Interviewer: How does a minibinder grip a surface where greasy side chains lie among acidic ones? That is the problem posed by this PqqD family protein from Micromonospora.

Target: MTRRVDVTSAVPSVRLDARLRRVGGELIVAGPDHEKAHGREPLTLSYTAEVIFRGIDGSRSLDRISDLVAADFEIPAEEIVDDVVELIDELVHAGVVEYLS

Starting binder: EILEINSPAFSEAVKREFYRVFRAAARPYLAAKRAGDIEAARRGKRRIKFILEFRAGRLARRYPEARQEIRRLLRELLREID

Computed backbone of the complex, before any changes:
């Protein structure tokens, strides 16, 4: 229950060296050295994952991103916040997103 | 519970998860349909589709070898609610 306070106050930002490509209506995102990372694959973002990704602007916390997406789609934020956190953590692991220090 | 990827048991587990998500999300949609409220039913259907697509995307990222099967199962369910 306290997860939003402890984790969702972090502010993600898309790394300047991230590689973004649109293929067939899907957004494919990768870190700058994904071929050198052995076994690390680019991420293909579904429509809904792309909406979350577009909410990352370097000034919004995870909590704020979740609220904006939830409001845009008229969905309770508590139904999606865990998914938002997990997606952004996947993007950090892939070298696409970083948390600001 | 660890299931073998690309097995019938995995596909059934994905279907069960999709139906579980659908049942939880569908209450406002079903209520609107029973009331004949066309606009509320349309909004409710949009909500269901968003949640299902997002959860399918999460599963496909977690189990990339099964991405096409997960997408196929999602499309089957979405056809049922149209």
């Amino acid at each position: 229950m306290t997860r939003r306070v402890d984790v969702t106050s972090a502010v993600p930002s898309v790394r300047l060296d991230a590689r973004l490509r649109r293929v067939g209506g899907e957004l494919i995102v990768a870190g700058p050295d994904h071929e050198k990372a052995h076994g690390r694959e680019p991420l293909t973002l579904s429509y809904t994952a792309e909406v979350i990704f577009r909410g990352i602007d370097g000034s919004r916390s995870l909590d704020r991103i979740s609220d904006l997406v939830a409001a845009d789609f008229e969905i309770p934020a508590e139904e999606i916040v865990d998914d938002v956190v997990e997606l952004i953590d996947e993007l950090v692991h892939a070298g696409v997103v970083e948390y600001l220090s | 519970e660890i299931l073998e990827i690309n097995s019938p048991a995995f596909s059934e587990a994905v279907k069960r998860e999709f139906y579980r998500v659908f049942r939880a999300a569908a209450r406002p949609y079903l209520a609107a349909k029973r009331a004949g409220d066309i606009e509320a039913a349309r909004r409710g259907k949009r909500r269901i589709k968003f949640i299902l697509e997002f959860r399918a995307g999460r599963l496909a990222r977690r189990y990339p070898e099964a991405r096409q099967e997960i997408r196929r199962l999602l499309r089957e369910l979405l056809r049922e609610i149209d």

Designer: The binder's third helix lays Phe50 and Phe54 on the target's hydrophobic patch, while arginines meet the surrounding acids. All structures and binding effects here are computed, not measured. Substituted residues are always the binder's, and the partners they touch are the target's.

Interviewer: Suppose it has aspartate in place of Glu53, which grazes Ser46, Tyr47 and Thr48, and tyrosine in place of Arg71, which pairs with Glu26. Is it a poorer binder?

Designer: No, it is predicted to be about as good. Its placement is uncertain, so contacts cannot explain the tie. The starting design stays.

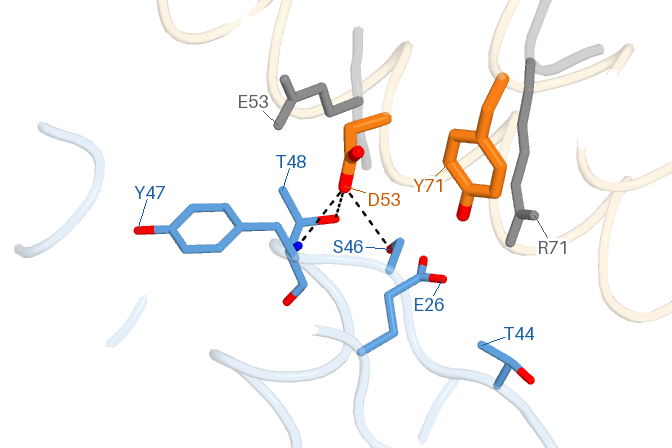
Positions 53 and 71 near target Glu26, Ser46 and Thr48, with old side chains gray, new ones orange and target residues blue. Dashes in these pictures mark polar contacts in a single prediction; only those that persist from model to model count as bonds in the text.

Interviewer: Take asparagine in place of Arg58, which pairs with Asp83 and Glu86, and leucine in place of Arg71. Is that variant worth synthesizing for tighter binding?

Designer: No, it is expected to bind worse. No reliable pose emerges, but removing positive charges that face acids is a plausible cause.

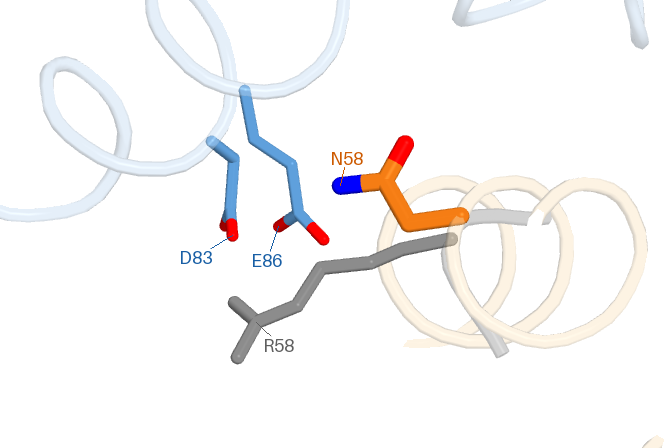
Asparagine in place of Arg58, beside target Asp83 and Glu86.

Interviewer: Phe50 rests on Thr48, Val69, Phe73 and Ile75, and Arg61 pairs with Glu90. Do lysine in place of Phe50, glutamate in place of Arg61 and proline in place of Arg71 strengthen or weaken binding?

Designer: They are predicted to weaken it. The pose is unclear; burying a charge, facing acid with acid or putting proline in a helix could each contribute.

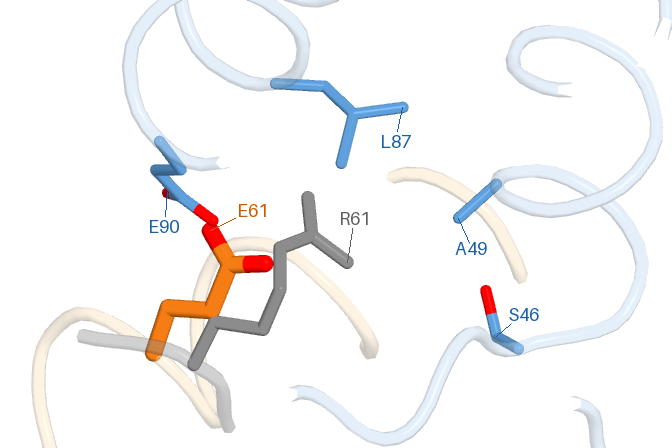
Glutamate in place of Arg61 near target Glu90, overlaid on the earlier pose.

Interviewer: Phe54 touches Thr48, Ile52 and Asp83. With tyrosine in place of Phe54 and valine in place of Glu53, does binding suffer?

Designer: Yes, in the prediction, and no dependable placement results. The added hydroxyl may suit that greasy spot poorly, though valine could share the blame.

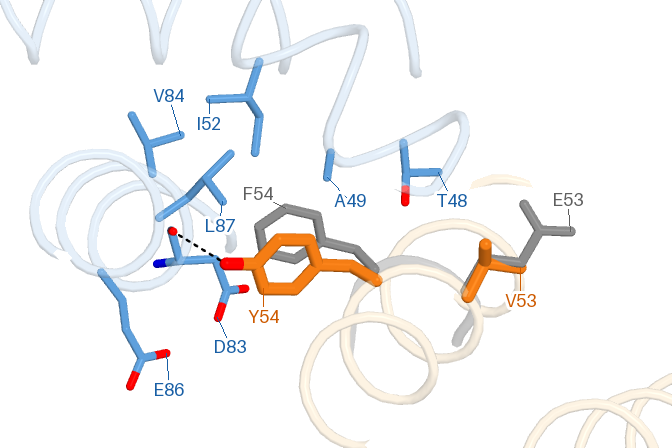
Tyrosine 54 and valine 53 near target Thr48, Ile52 and Asp83.

Interviewer: Arg47 touches Ile75 and pairs with Glu79. Is glutamine in place of Arg47, with aspartate in place of Glu53, worth making?

Designer: Likely so: predicted binding improves, making this the best design so far. Gln47 keeps Ile75 but gives up the salt bridge, while Asp53 hydrogen-bonds to Ser46 and Thr48, including the latter's backbone. The shorter acid seems to fit there, although its earlier appearance brought no gain, so credit stays with the pair.

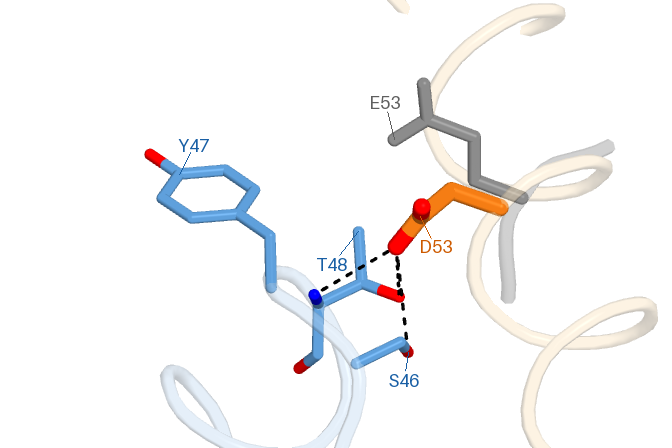
Aspartate in place of Glu53, beside target Ser46, Tyr47 and Thr48.

Interviewer: Phe54 now also touches Ala49 and Leu87, and Arg61 lies against Leu43, Thr44 and Glu90. Which way do histidine in place of Phe54 and aspartate in place of Arg61 move binding?

Designer: They are predicted to weaken it greatly. Without a trustworthy pose, I can only infer that a polar ring packs poorly and aspartate repels Glu90.

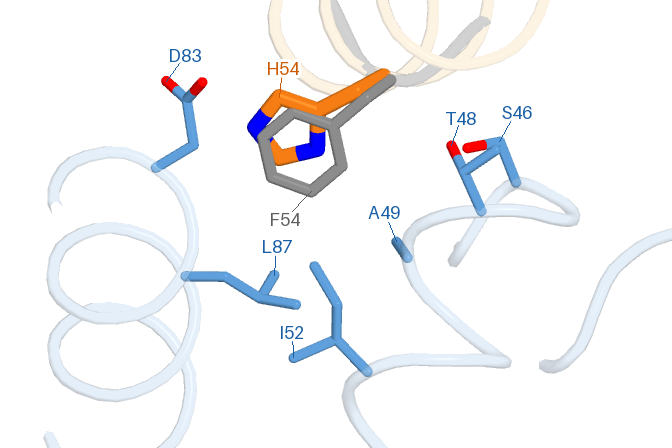
Histidine in place of Phe54 near target Thr48, Ile52 and Leu87, overlaid on the earlier pose.

Interviewer: Suppose we put serine in place of Asp53, serine in place of Phe54 and isoleucine in place of Arg58, which holds Asp83 and Glu86. A poorer binder?

Designer: Yes, far poorer in the model, with no settled position. Hydrogen bonding, hydrophobic bulk and charge pairing are probably compromised together.

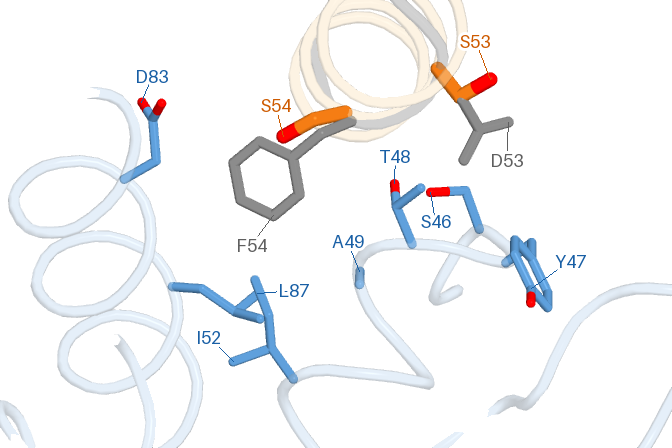
Serines at 53 and 54 near target Ser46, Thr48 and Ile52, overlaid on the earlier pose.

Interviewer: Ala24 and Lys49 have no steady partners. Would you synthesize proline in place of Ala24, arginine in place of Lys49 and leucine in place of Phe54, on the hydrophobic patch?

Designer: Yes, it is predicted to bind better and becomes the best design so far. Leu54 packs against Thr48, Ala49, Ile52 and Asp83, suggesting that a ring is unnecessary. Pro24 and Arg49 make no lasting contact. The binder's Arg46 gains backbone hydrogen bonds to Phe73 and Glu74, while its Arg58 loses Asp83. No substitution is isolated.

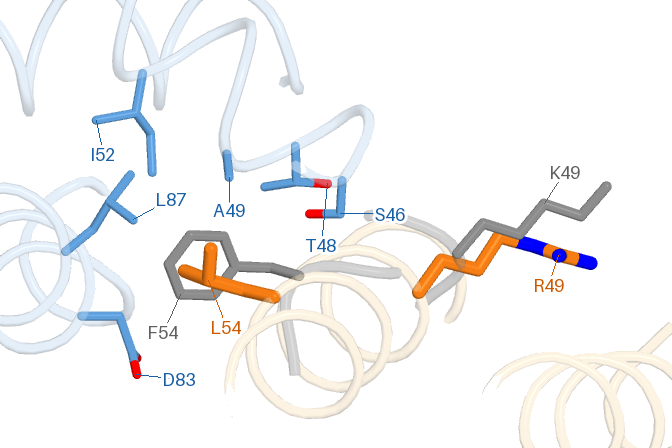
Leucine 54 and arginine 49, with target Thr48, Ala49, Ile52 and Asp83.

Interviewer: Next come leucine in place of Ile2, leucine in place of Ile51, glutamate in place of Leu74 and valine in place of Ile81, all without steady target contacts. Stronger or weaker?

Designer: Predicted stronger, so all four carry forward. Only Leu51 reaches the target, at Ile75, perhaps extending the hydrophobic contact. The binder's Arg43 also pairs with target Glu74, and its Arg46 shifts to Asp72's backbone and Phe73.

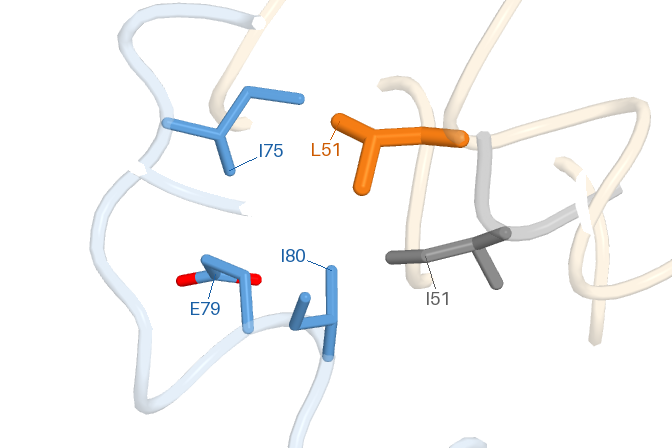
Leucine in place of Ile51, near target Ile75, Glu79 and Ile80.

Interviewer: Now Leu54 touches Thr48, Ile80 and Asp83, Arg67 pairs with Glu26, and Arg71 brushes Ser46. Would tyrosine in place of Phe50, phenylalanine in place of Leu54, glutamate in place of Arg67 and lysine in place of Arg71 make a poorer binder?

Designer: Yes, a much poorer one by prediction. Tyr50 keeps only Phe73, and positions 67 and 71 lose touch. Phe54 still packs, so the lost contacts elsewhere are likelier causes.

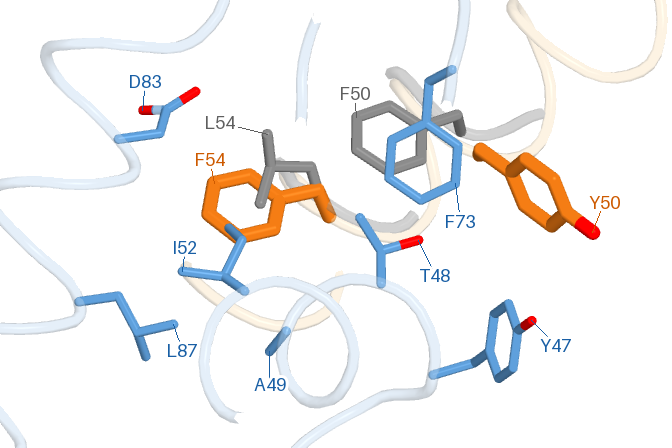
Tyrosine 50 and phenylalanine 54, with target Thr48, Ile52 and Phe73.

Interviewer: Arg46 and Gln47 bond to the target's backbone, and Gln47, Phe50 and Leu51 all touch Ile75. Are histidine in place of Arg46, histidine in place of Gln47, leucine in place of Phe50 and asparagine in place of Leu51 worth making together?

Designer: No, expected binding is far worse. The arrangement is unresolved, but this plausibly disrupts the whole grip around Phe73 and Ile75.

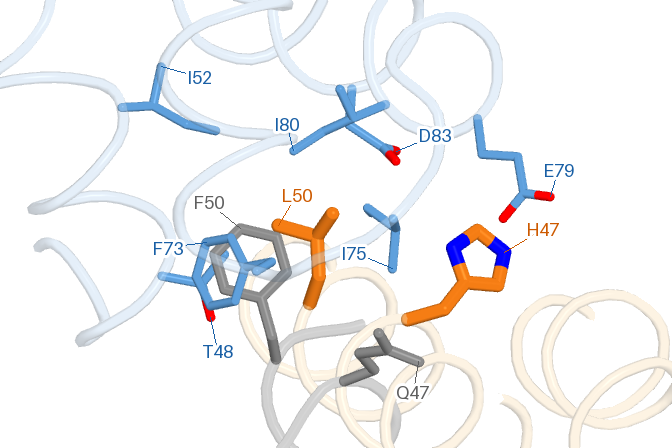
Leucine 50 and histidine 47, near target Phe73 and Ile75.

Interviewer: Does binding strengthen or weaken with asparagine in place of Glu4, which has no partner, and lysine in place of Arg61, which pairs with Glu90?

Designer: It is predicted to weaken sharply. Asn4 stays clear, Lys61 only skims Glu90, and the binder's Arg67 loses Glu26. Charge alone seems insufficient; arginine's reach and broad tip may matter.

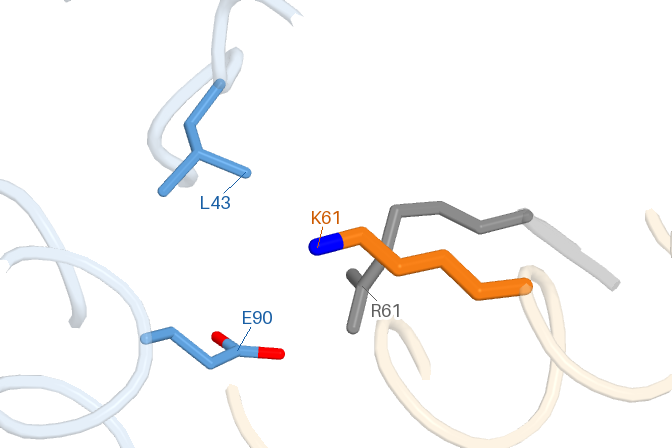
Lysine in place of Arg61 near target Leu43 and Glu90, with the old binder overlaid on the new pose.

Interviewer: Suppose we have serine in place of Glu1 and leucine in place of Ile48, neither position in steady contact. Does binding get poorer?

Designer: No, it is predicted to improve, and both are kept. Neither new residue engages the target. Binder Asp53 adds a backbone bond to Ser46 and Arg61 touches Leu43, but other contacts go, including Leu51's with Ile75. The contacts offer no clear explanation.

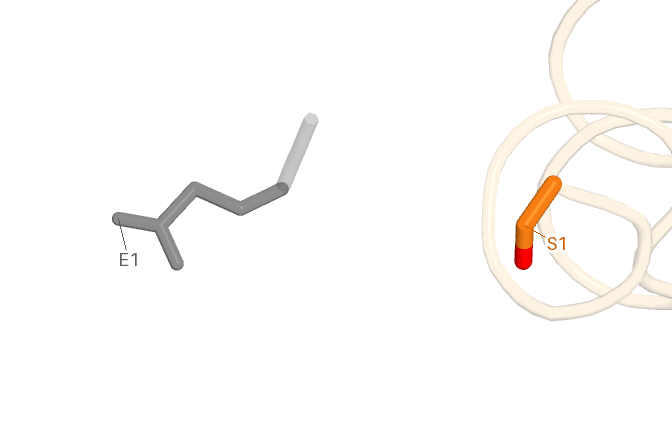
Serine in place of Glu1, with the old binder overlaid on the new pose and no target residue close enough to draw.

Interviewer: Phe50 retains its usual partners, and Arg71 again pairs with Glu26. Is glutamine in place of Phe50, with tyrosine in place of Arg71, worth synthesizing?

Designer: No, modelled binding is much worse. Gln50 touches only Phe73, and Tyr71 merely grazes Glu26 and Ser46. Tyr71 appeared in the earlier tie, so I suspect the lost ring more.

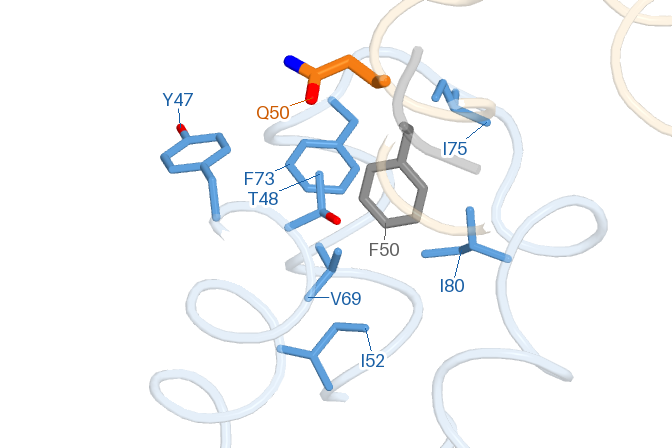
Glutamine in place of Phe50, among target Thr48, Val69, Phe73 and Ile75.

Interviewer: Arg43 is now unpaired, Arg46 bonds to Phe73's backbone, and Arg61 holds Leu43, Thr44 and Glu90. What do isoleucine in place of Arg43, lysine in place of Arg46, methionine in place of Phe50 and glutamate in place of Arg61 do?

Designer: They are predicted to weaken binding greatly. Ile43 stays clear, Lys46 pairs with Glu74, Met50 trades Val69 for Ile80, and Glu61 bonds to Thr44 but loses Glu90. The new contacts apparently cannot replace the old.

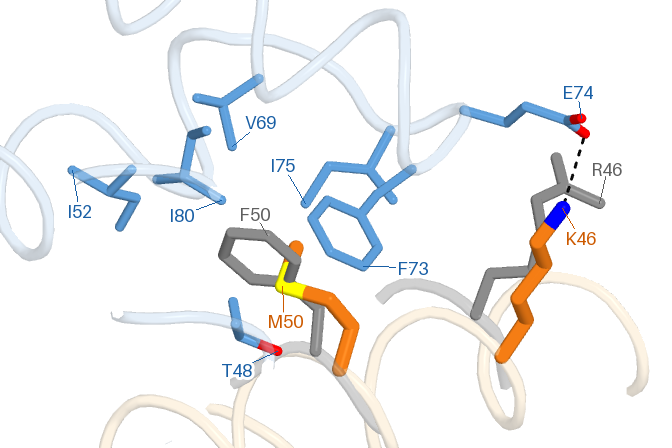
Methionine 50 and lysine 46, near target Val69, Phe73, Glu74 and Ile80.

Interviewer: Suppose there is tyrosine in place of Phe50, on its hydrophobic patch, and tyrosine in place of Arg55, which pairs with Asp83. Poorer binding?

Designer: Yes, far poorer by prediction, and the pose is doubtful. A buried hydroxyl and a lost salt bridge could both contribute.

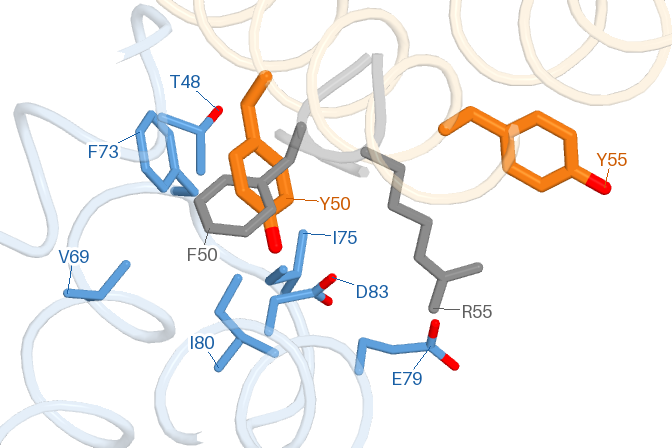
Tyrosines at 50 and 55, near target Val69, Phe73 and Asp83.

Interviewer: Which design comes out best overall?

Designer: The one that added Ser1 and Leu48. It has a confidently modelled interface and is predicted to bind far better than the start.

Final binder: SLLEINSPAFSEAVKREFYRVFRPAARPYLAAKRAGDIEAARRGKRQLRFLLDLRAGRLARRYPEARQEIRRLERELLREVD

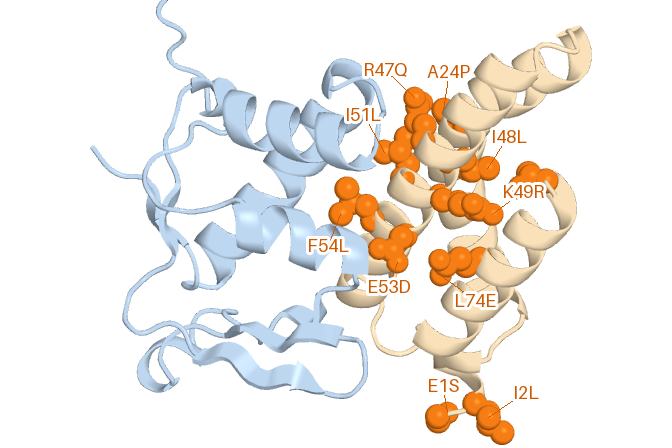
The final complex, target pale blue and binder pale orange, with side chains that differ from the start as orange spheres.

Interviewer: What does this target want from a binder?

Designer: The predictions favor a hydrophobic center with polar edges. Phenylalanine at binder position 50 covers target Thr48, Val69, Phe73 and Ile75, with leucine at 54 against Ala49 and Ile52. Aspartate at 53 bonds to Ser46 and Thr48, glutamine at 47 rests on Ile75, and arginine at 46 holds Phe73's backbone. Arginines at 55, 58 and 61 meet Asp83, Glu86 and Glu90, while the one at 71, facing Glu26, seems less critical.

The predictions disfavor replacing Phe50, polar groups at 54, and acids or even lysine at 61. Because every variant combines substitutions, these single-position preferences remain inferences.